Side-chain replacements in a minibinder for 2-iminobutanoate/2-iminopropanoate deaminase

A histidine flanked by serines in a surface loop marks this site on 2-iminobutanoate/2-iminopropanoate deaminase from Pseudomonadota. Nearby lie a second loop, running proline, alanine, threonine and glycine, and the charged end of a helix.

Target sequence: MTSATAPRLPGRTVLKSHSLPAPRFRYSPIVRGAGCIYVSGLVGLDPATGALADGAAAQTRQVLDNFLALCREHGWRLDQLLQARVYCSPAASTADVNAAWNDAFAHVEPPARTFVTAHALPLDAAVEIEFVLIDA

The starting minibinder, 84 residues long: SEENEEAYDMVNALRERLISFTENGATDESKRKFRRDARRTLRKLRERRRDLEENGGPEDEIDLVDYMIGLVKKQQRFLRENFD

The binder faces the site with its first and third helices, and each variant is made from the running best. All structures and binding outcomes here are computed predictions, with no experimental measurement behind them.

1. If we swap in R15E, does the binder hold the target any differently? Yes, its predicted hold is far weaker. In helix 1, the binder's R15 lies against target P21 and T49 and hydrogen-bonds to the backbone of P47. The variant cannot be placed reliably. Glutamate is shorter and cannot donate that bond, and its charge may be unwelcome near target D46. The start remains the running best.

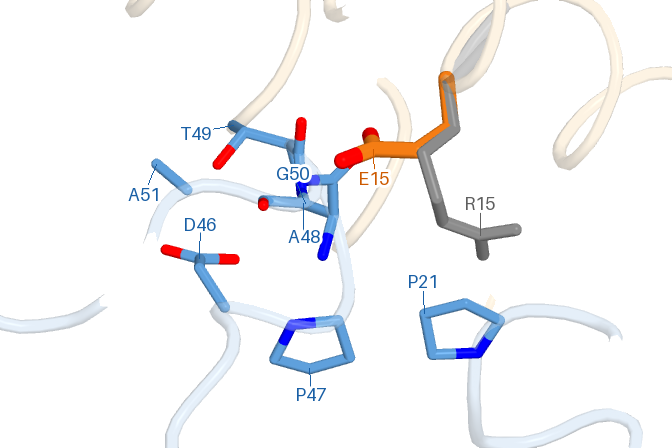
R15E laid onto the earlier pose, with the old side chain gray, the new one orange, and target residues including P21, P47 and T49 blue. Dashes in these pictures mark polar contacts in a single prediction; some don't hold up in repeat predictions, and the text doesn't count them.

2. Is E23W with K74A predicted to strengthen or weaken binding? It is predicted to weaken it, and both are dropped. Binder E23 only grazes target R24, while K74, in helix 3, forms a salt bridge with target D46 and touches A48. Losing that charge pair could be the cost, but the variant's placement is uncertain and the tryptophan may contribute.

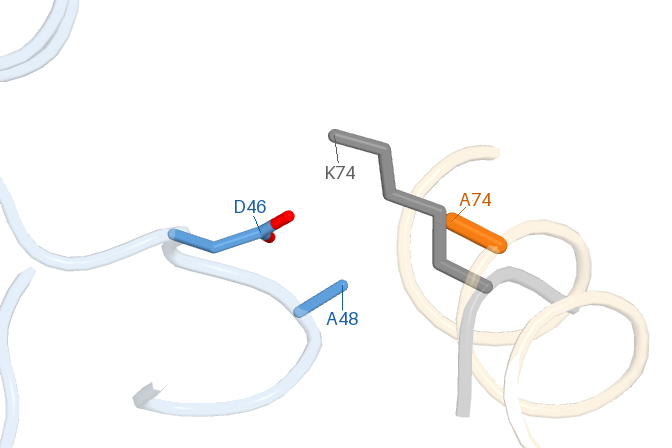
K74A with target D46 and A48.

3. Is it fair to say that L18A with L71Y outperforms the running best? No, it is predicted to bind far worse. Binder L18 brushes target T49, and binder L71 rests on target P47 and A48. Alanine may leave a gap and tyrosine may crowd the loop, though no dependable complex emerges to show either. Neither is kept.

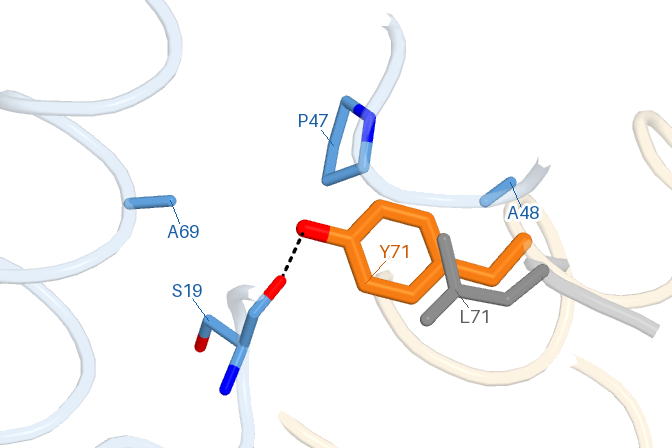
L71Y with target S19, P47, A48 and A69.

4. What verdict does E5D earn? A favourable one: predicted binding goes up, and this becomes the running best. In helix 1, aspartate keeps glutamate's salt bridge with target K16 and adds a hydrogen bond to the loop histidine, H18. Binder Y8 also settles against target A22, whose backbone gains a hydrogen bond from binder N12. The shorter acid seems to let the helix fit this loop more closely.

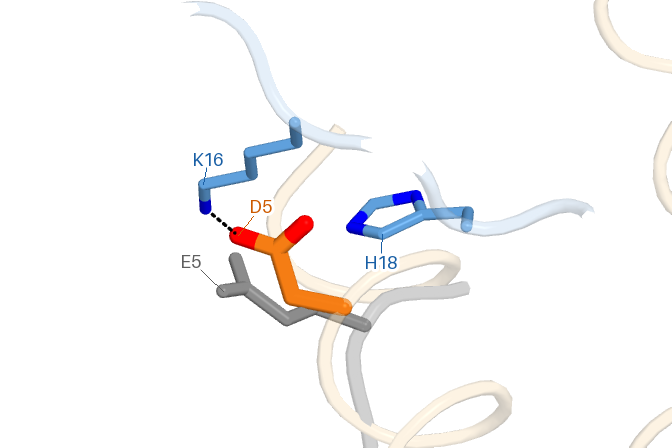
E5D with target K16 and H18.

5. Does binding survive L64F intact? Yes, predicted binding is about the same, so leucine stays. In helix 3, L64 touches target H18 and E73, whereas phenylalanine keeps only E73. Binder D5 and Y8 lose hydrogen bonds to the histidine loop, while binder R15 gains others to the backbone of target H18 and L20. These changes may cancel out.

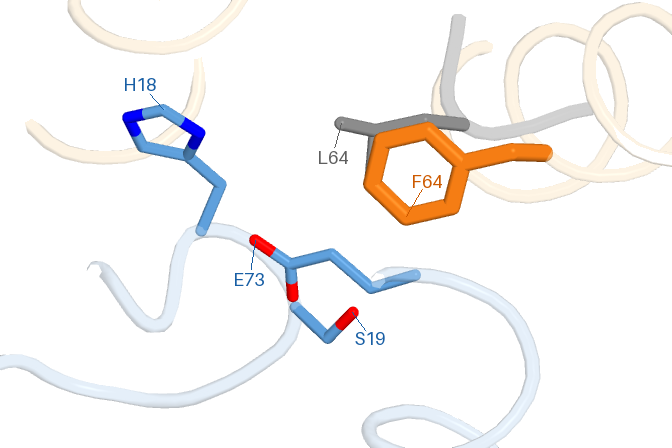
L64F with target H18, S19 and E73.

6. With D5R swapped in, does the binder's hold change? Yes, it loosens in the prediction, and aspartate is retained. Arginine leans on target H18 but has neither the hydrogen bond to it nor the salt bridge with K16. Binder Y8 and N12 also lose touch with target A22. A positive side chain is probably a poor neighbour for the target's lysine.

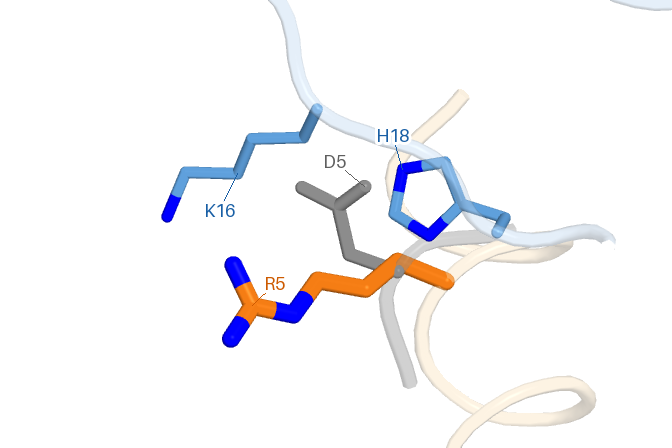
D5R with target K16 and H18.

7. Is Y67D expected to strengthen or weaken binding? It is expected to weaken it, so tyrosine remains. From helix 3, Y67 covers target S19 and A69 and hydrogen-bonds to the S19 backbone. Aspartate trades all this for a salt bridge with target R72. Charge pairs at a surface compete with water, which may be why this one fails to replace the ring.

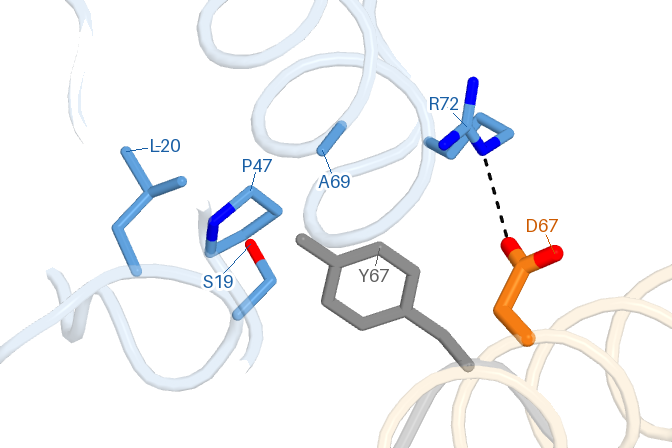
Y67D with target S19, A69, R72 and their neighbours.

8. Can we say that D66A outperforms the running best? Yes, it is predicted to bind better, and it is carried forward with E5D. Neither aspartate nor alanine at this helix 3 position makes lasting contact with the target, so the contacts do not explain the gain. Alanine favours helices and might steady the stretch that carries binder Y67.

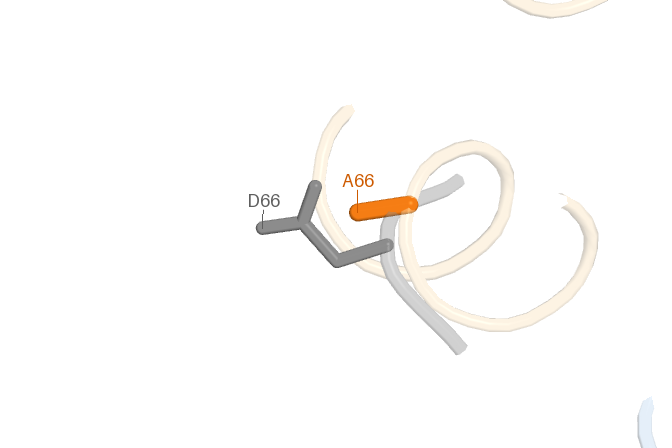
D66A, with no target residue close enough to draw.

9. What is the verdict on L64E? Strongly unfavourable: predicted binding falls sharply, and leucine is kept. Where leucine nestles against target H18 and E73, glutamate scarcely reaches E73. Binder D5 loses its salt bridge and hydrogen bond, and binder Y8 its bond to target L20, although other contacts form along that loop. Placing an acid beside the target's E73 probably causes repulsion that unsettles the interface.

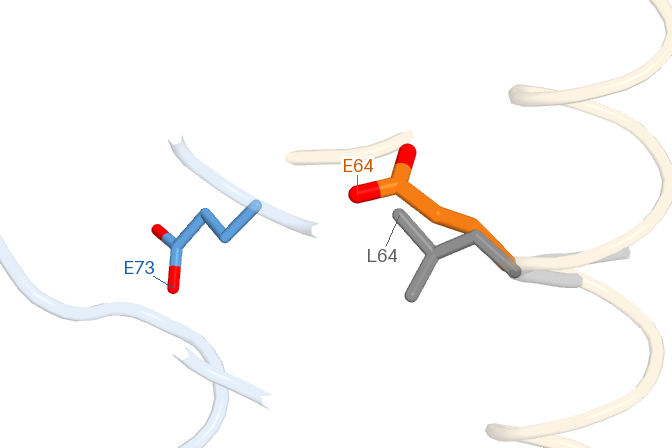
L64E with target E73, the old binder laid onto the new pose.

10. Does binding come through A7L with F78Y intact? Yes, modelled binding is essentially unchanged, and neither is adopted. Binder position 7 has no persistent target contact with either side chain. At binder position 78, tyrosine lies on target T49 as phenylalanine does, suggesting that the hydroxyl adds little. Binder R15 picks up a contact with target A48, without evident benefit.

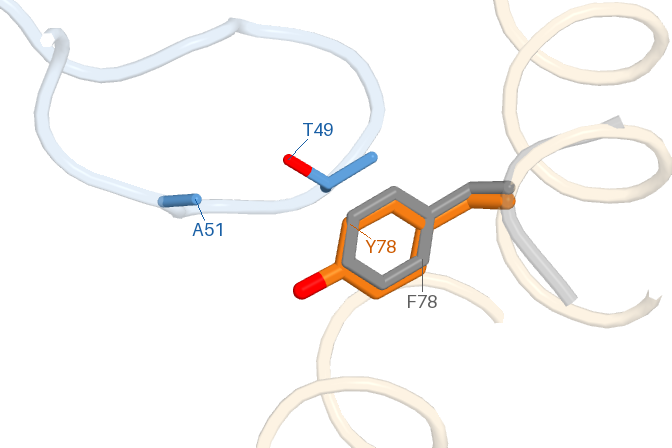
F78Y with target T49 and A51.

11. If we swap in L71I, does the binder hold on any differently? Not really; the predicted hold is as before, and leucine stays. Both isomers sit against target P47 and A48. This small nonpolar patch appears to accept a medium-sized aliphatic side chain with either branching pattern.

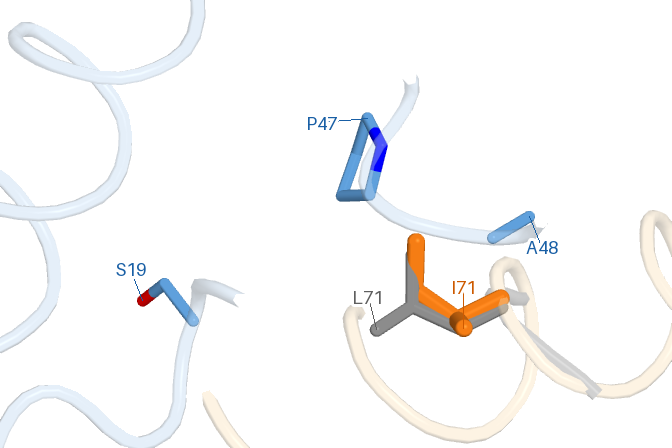
L71I with target S19, P47 and A48.

12. Is Y8M with R15V predicted to strengthen or weaken binding? It is predicted to weaken it greatly, and the pair is discarded. Methionine still touches target H18 but lacks tyrosine's hydrogen bonds to the L20 and A22 backbone. Valine meets only target A48, where arginine spans P21, P47, T49 and G50. The binder shifts, and its D5 and N12 lose their bonds while its E23 pairs with target R24. Either replacement could be responsible.

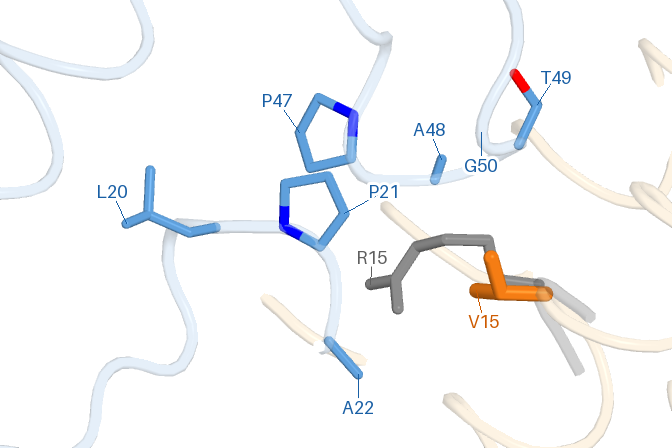
R15V with target residues including P21, P47, A48 and T49.

13. Is it accurate to say that R15F with L64Q outperforms the running best? No, predicted binding is on par, so neither is taken up. Phenylalanine gives up arginine's backbone hydrogen bond but spreads over target P21 and the loop from P47 to G50. Glutamine exchanges leucine's packing for a hydrogen bond to target H18, and binder Y8 eases off target A22. Each may be a fair substitute, or one may offset the other.

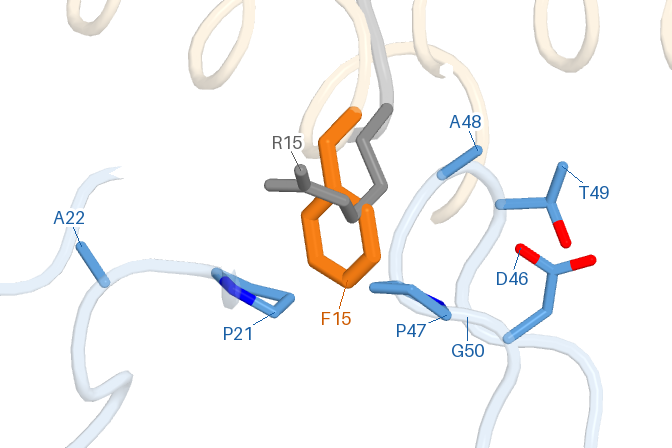
R15F with target P21, A22 and D46 through G50.

14. What verdict goes to L18I with F78L? Unfavourable: computed binding goes down, and the running best stands. Both binder positions touch target T49 before and after, but binder R15 loses contact with target G50. Altered branching at 18 or the missing ring at 78 may spoil the fit around the threonine; this variant cannot separate them.

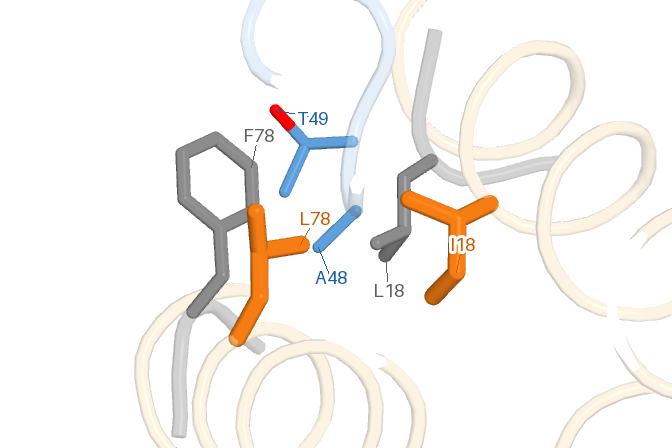
L18I and F78L with target A48 and T49.

15. Does binding survive R15W intact? No, it is predicted to weaken severely, so arginine remains. Arginine fits along target P21, T49 and G50 and bonds to the P47 backbone, whereas the tryptophan variant finds no trustworthy placement. Since phenylalanine is tolerated alongside L64Q, the trouble is more plausibly tryptophan's bulk than the loss of charge alone.

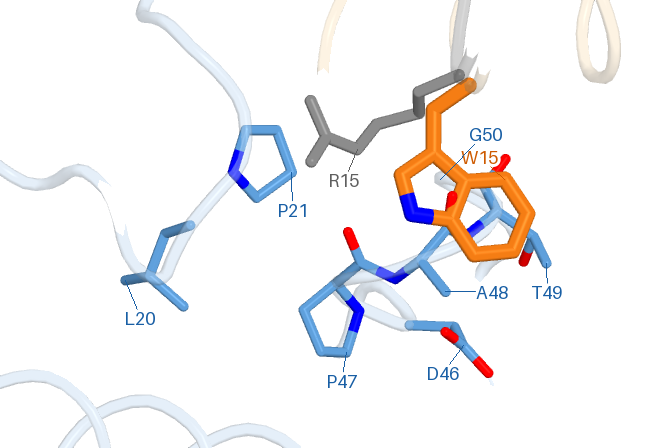
R15W laid onto the earlier pose, with target residues including P21, P47, T49 and G50.

16. Does swapping in D60L and L71Y alter the binder's hold? Yes, the modelled hold is much weaker, and the variant is set aside. Binder position 60 only skims the end of the target helix, before and after. Tyrosine keeps leucine's contacts with target P47 and A48 and hydrogen-bonds to the S19 backbone, but binder Y67 loses its own bond there, as does binder N12 at target A22. L71Y appears in both this variant and the third, which casts suspicion on its size, though it is never tested alone.

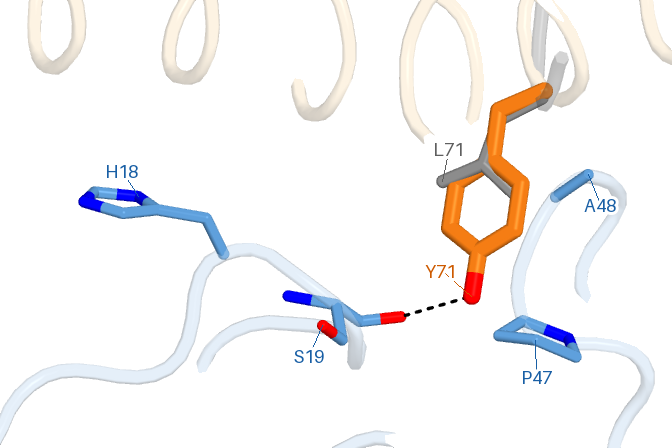
L71Y with target H18, S19, P47 and A48.

17. Is E16L with D60L expected to strengthen or weaken binding? It is expected to strengthen it, and both join the running best. In helix 1, E16L gives up a salt bridge with target R24 and forms no stable contact in return. In helix 3, D60L replaces an acid that grazes target E73 with a leucine resting on target G75. Less repulsion and added packing could explain the gain, but neither replacement can be credited alone.

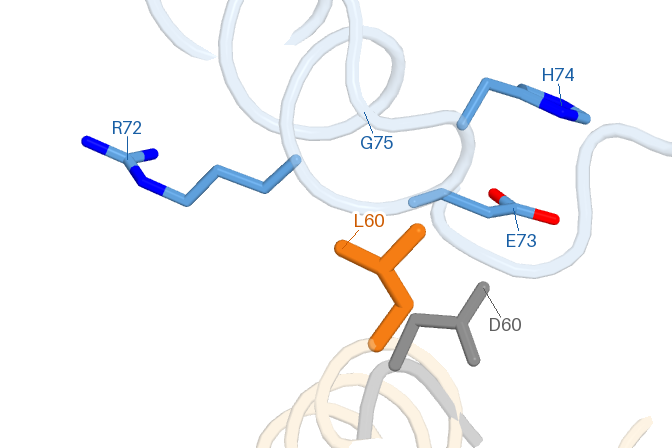
D60L with target R72, E73, H74 and G75.

18. Is it true that L18S with L64Y outperforms the running best? No, predicted binding is far poorer, and both are dropped. Serine, like binder L18, only brushes target A48 and T49. Tyrosine at binder position 64 leaves target H18, hydrogen-bonds to S19 and lies against R72 and E73. Binder D5, Y8 and R15 rearrange their bonds as they do with the neutral L64F, so that shift alone does not explain the fall. The tyrosine's hydroxyl may be costly, or serine may weaken the binder's own packing.

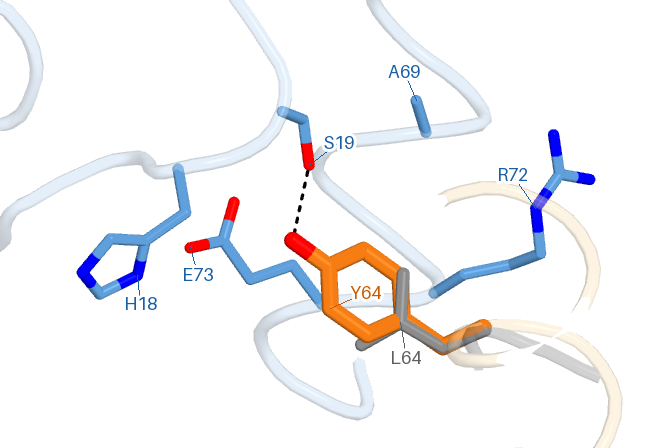
L64Y with target H18, S19, A69, R72 and E73, the old binder laid onto the new pose.

The best design overall is variant 17, which carries E5D, E16L, D60L and D66A and is predicted to bind far better than the start.

Its sequence: SEENDEAYDMVNALRLRLISFTENGATDESKRKFRRDARRTLRKLRERRRDLEENGGPELEIDLVAYMIGLVKKQQRFLRENFD

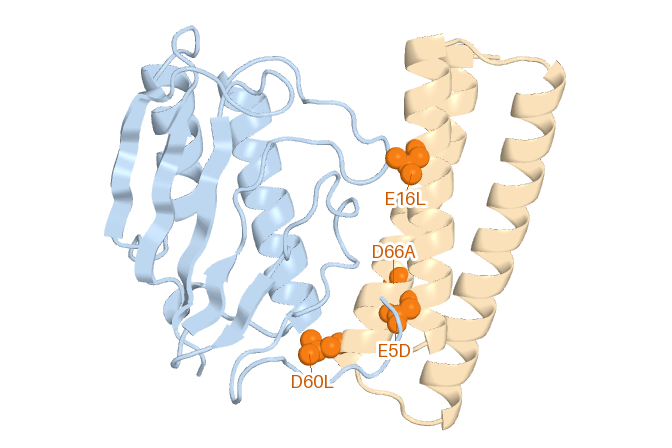
The whole final complex, with the target pale blue, the binder pale orange and side chains that differ from the start as orange spheres.

The predictions favour a binder that meets the target's histidine loop with hydrogen bonds. A short acid at binder position 5 engages target K16 and H18, while binder Y8, N12 and Y67 bond to the loop's backbone, the tyrosines adding ring packing. Against the target loop from P47 to G50, they favour a close fit: arginine at binder position 15, or possibly phenylalanine, and leucine or isoleucine at 71. Binder Q75 bonds to the backbone of target A48, and binder L18, K74 and a ring at 78 seem worth keeping, though that evidence comes from paired replacements.

Near target E73, the predictions favour uncharged side chains, with leucine or phenylalanine at binder position 64 and leucine at 60, the latter in company with E16L. Away from the interface, they prefer alanine to aspartate at 66. They disfavour acids at binder positions 15, 64 and 67, arginine at 5, tryptophan at 15 and probably tyrosine at 71.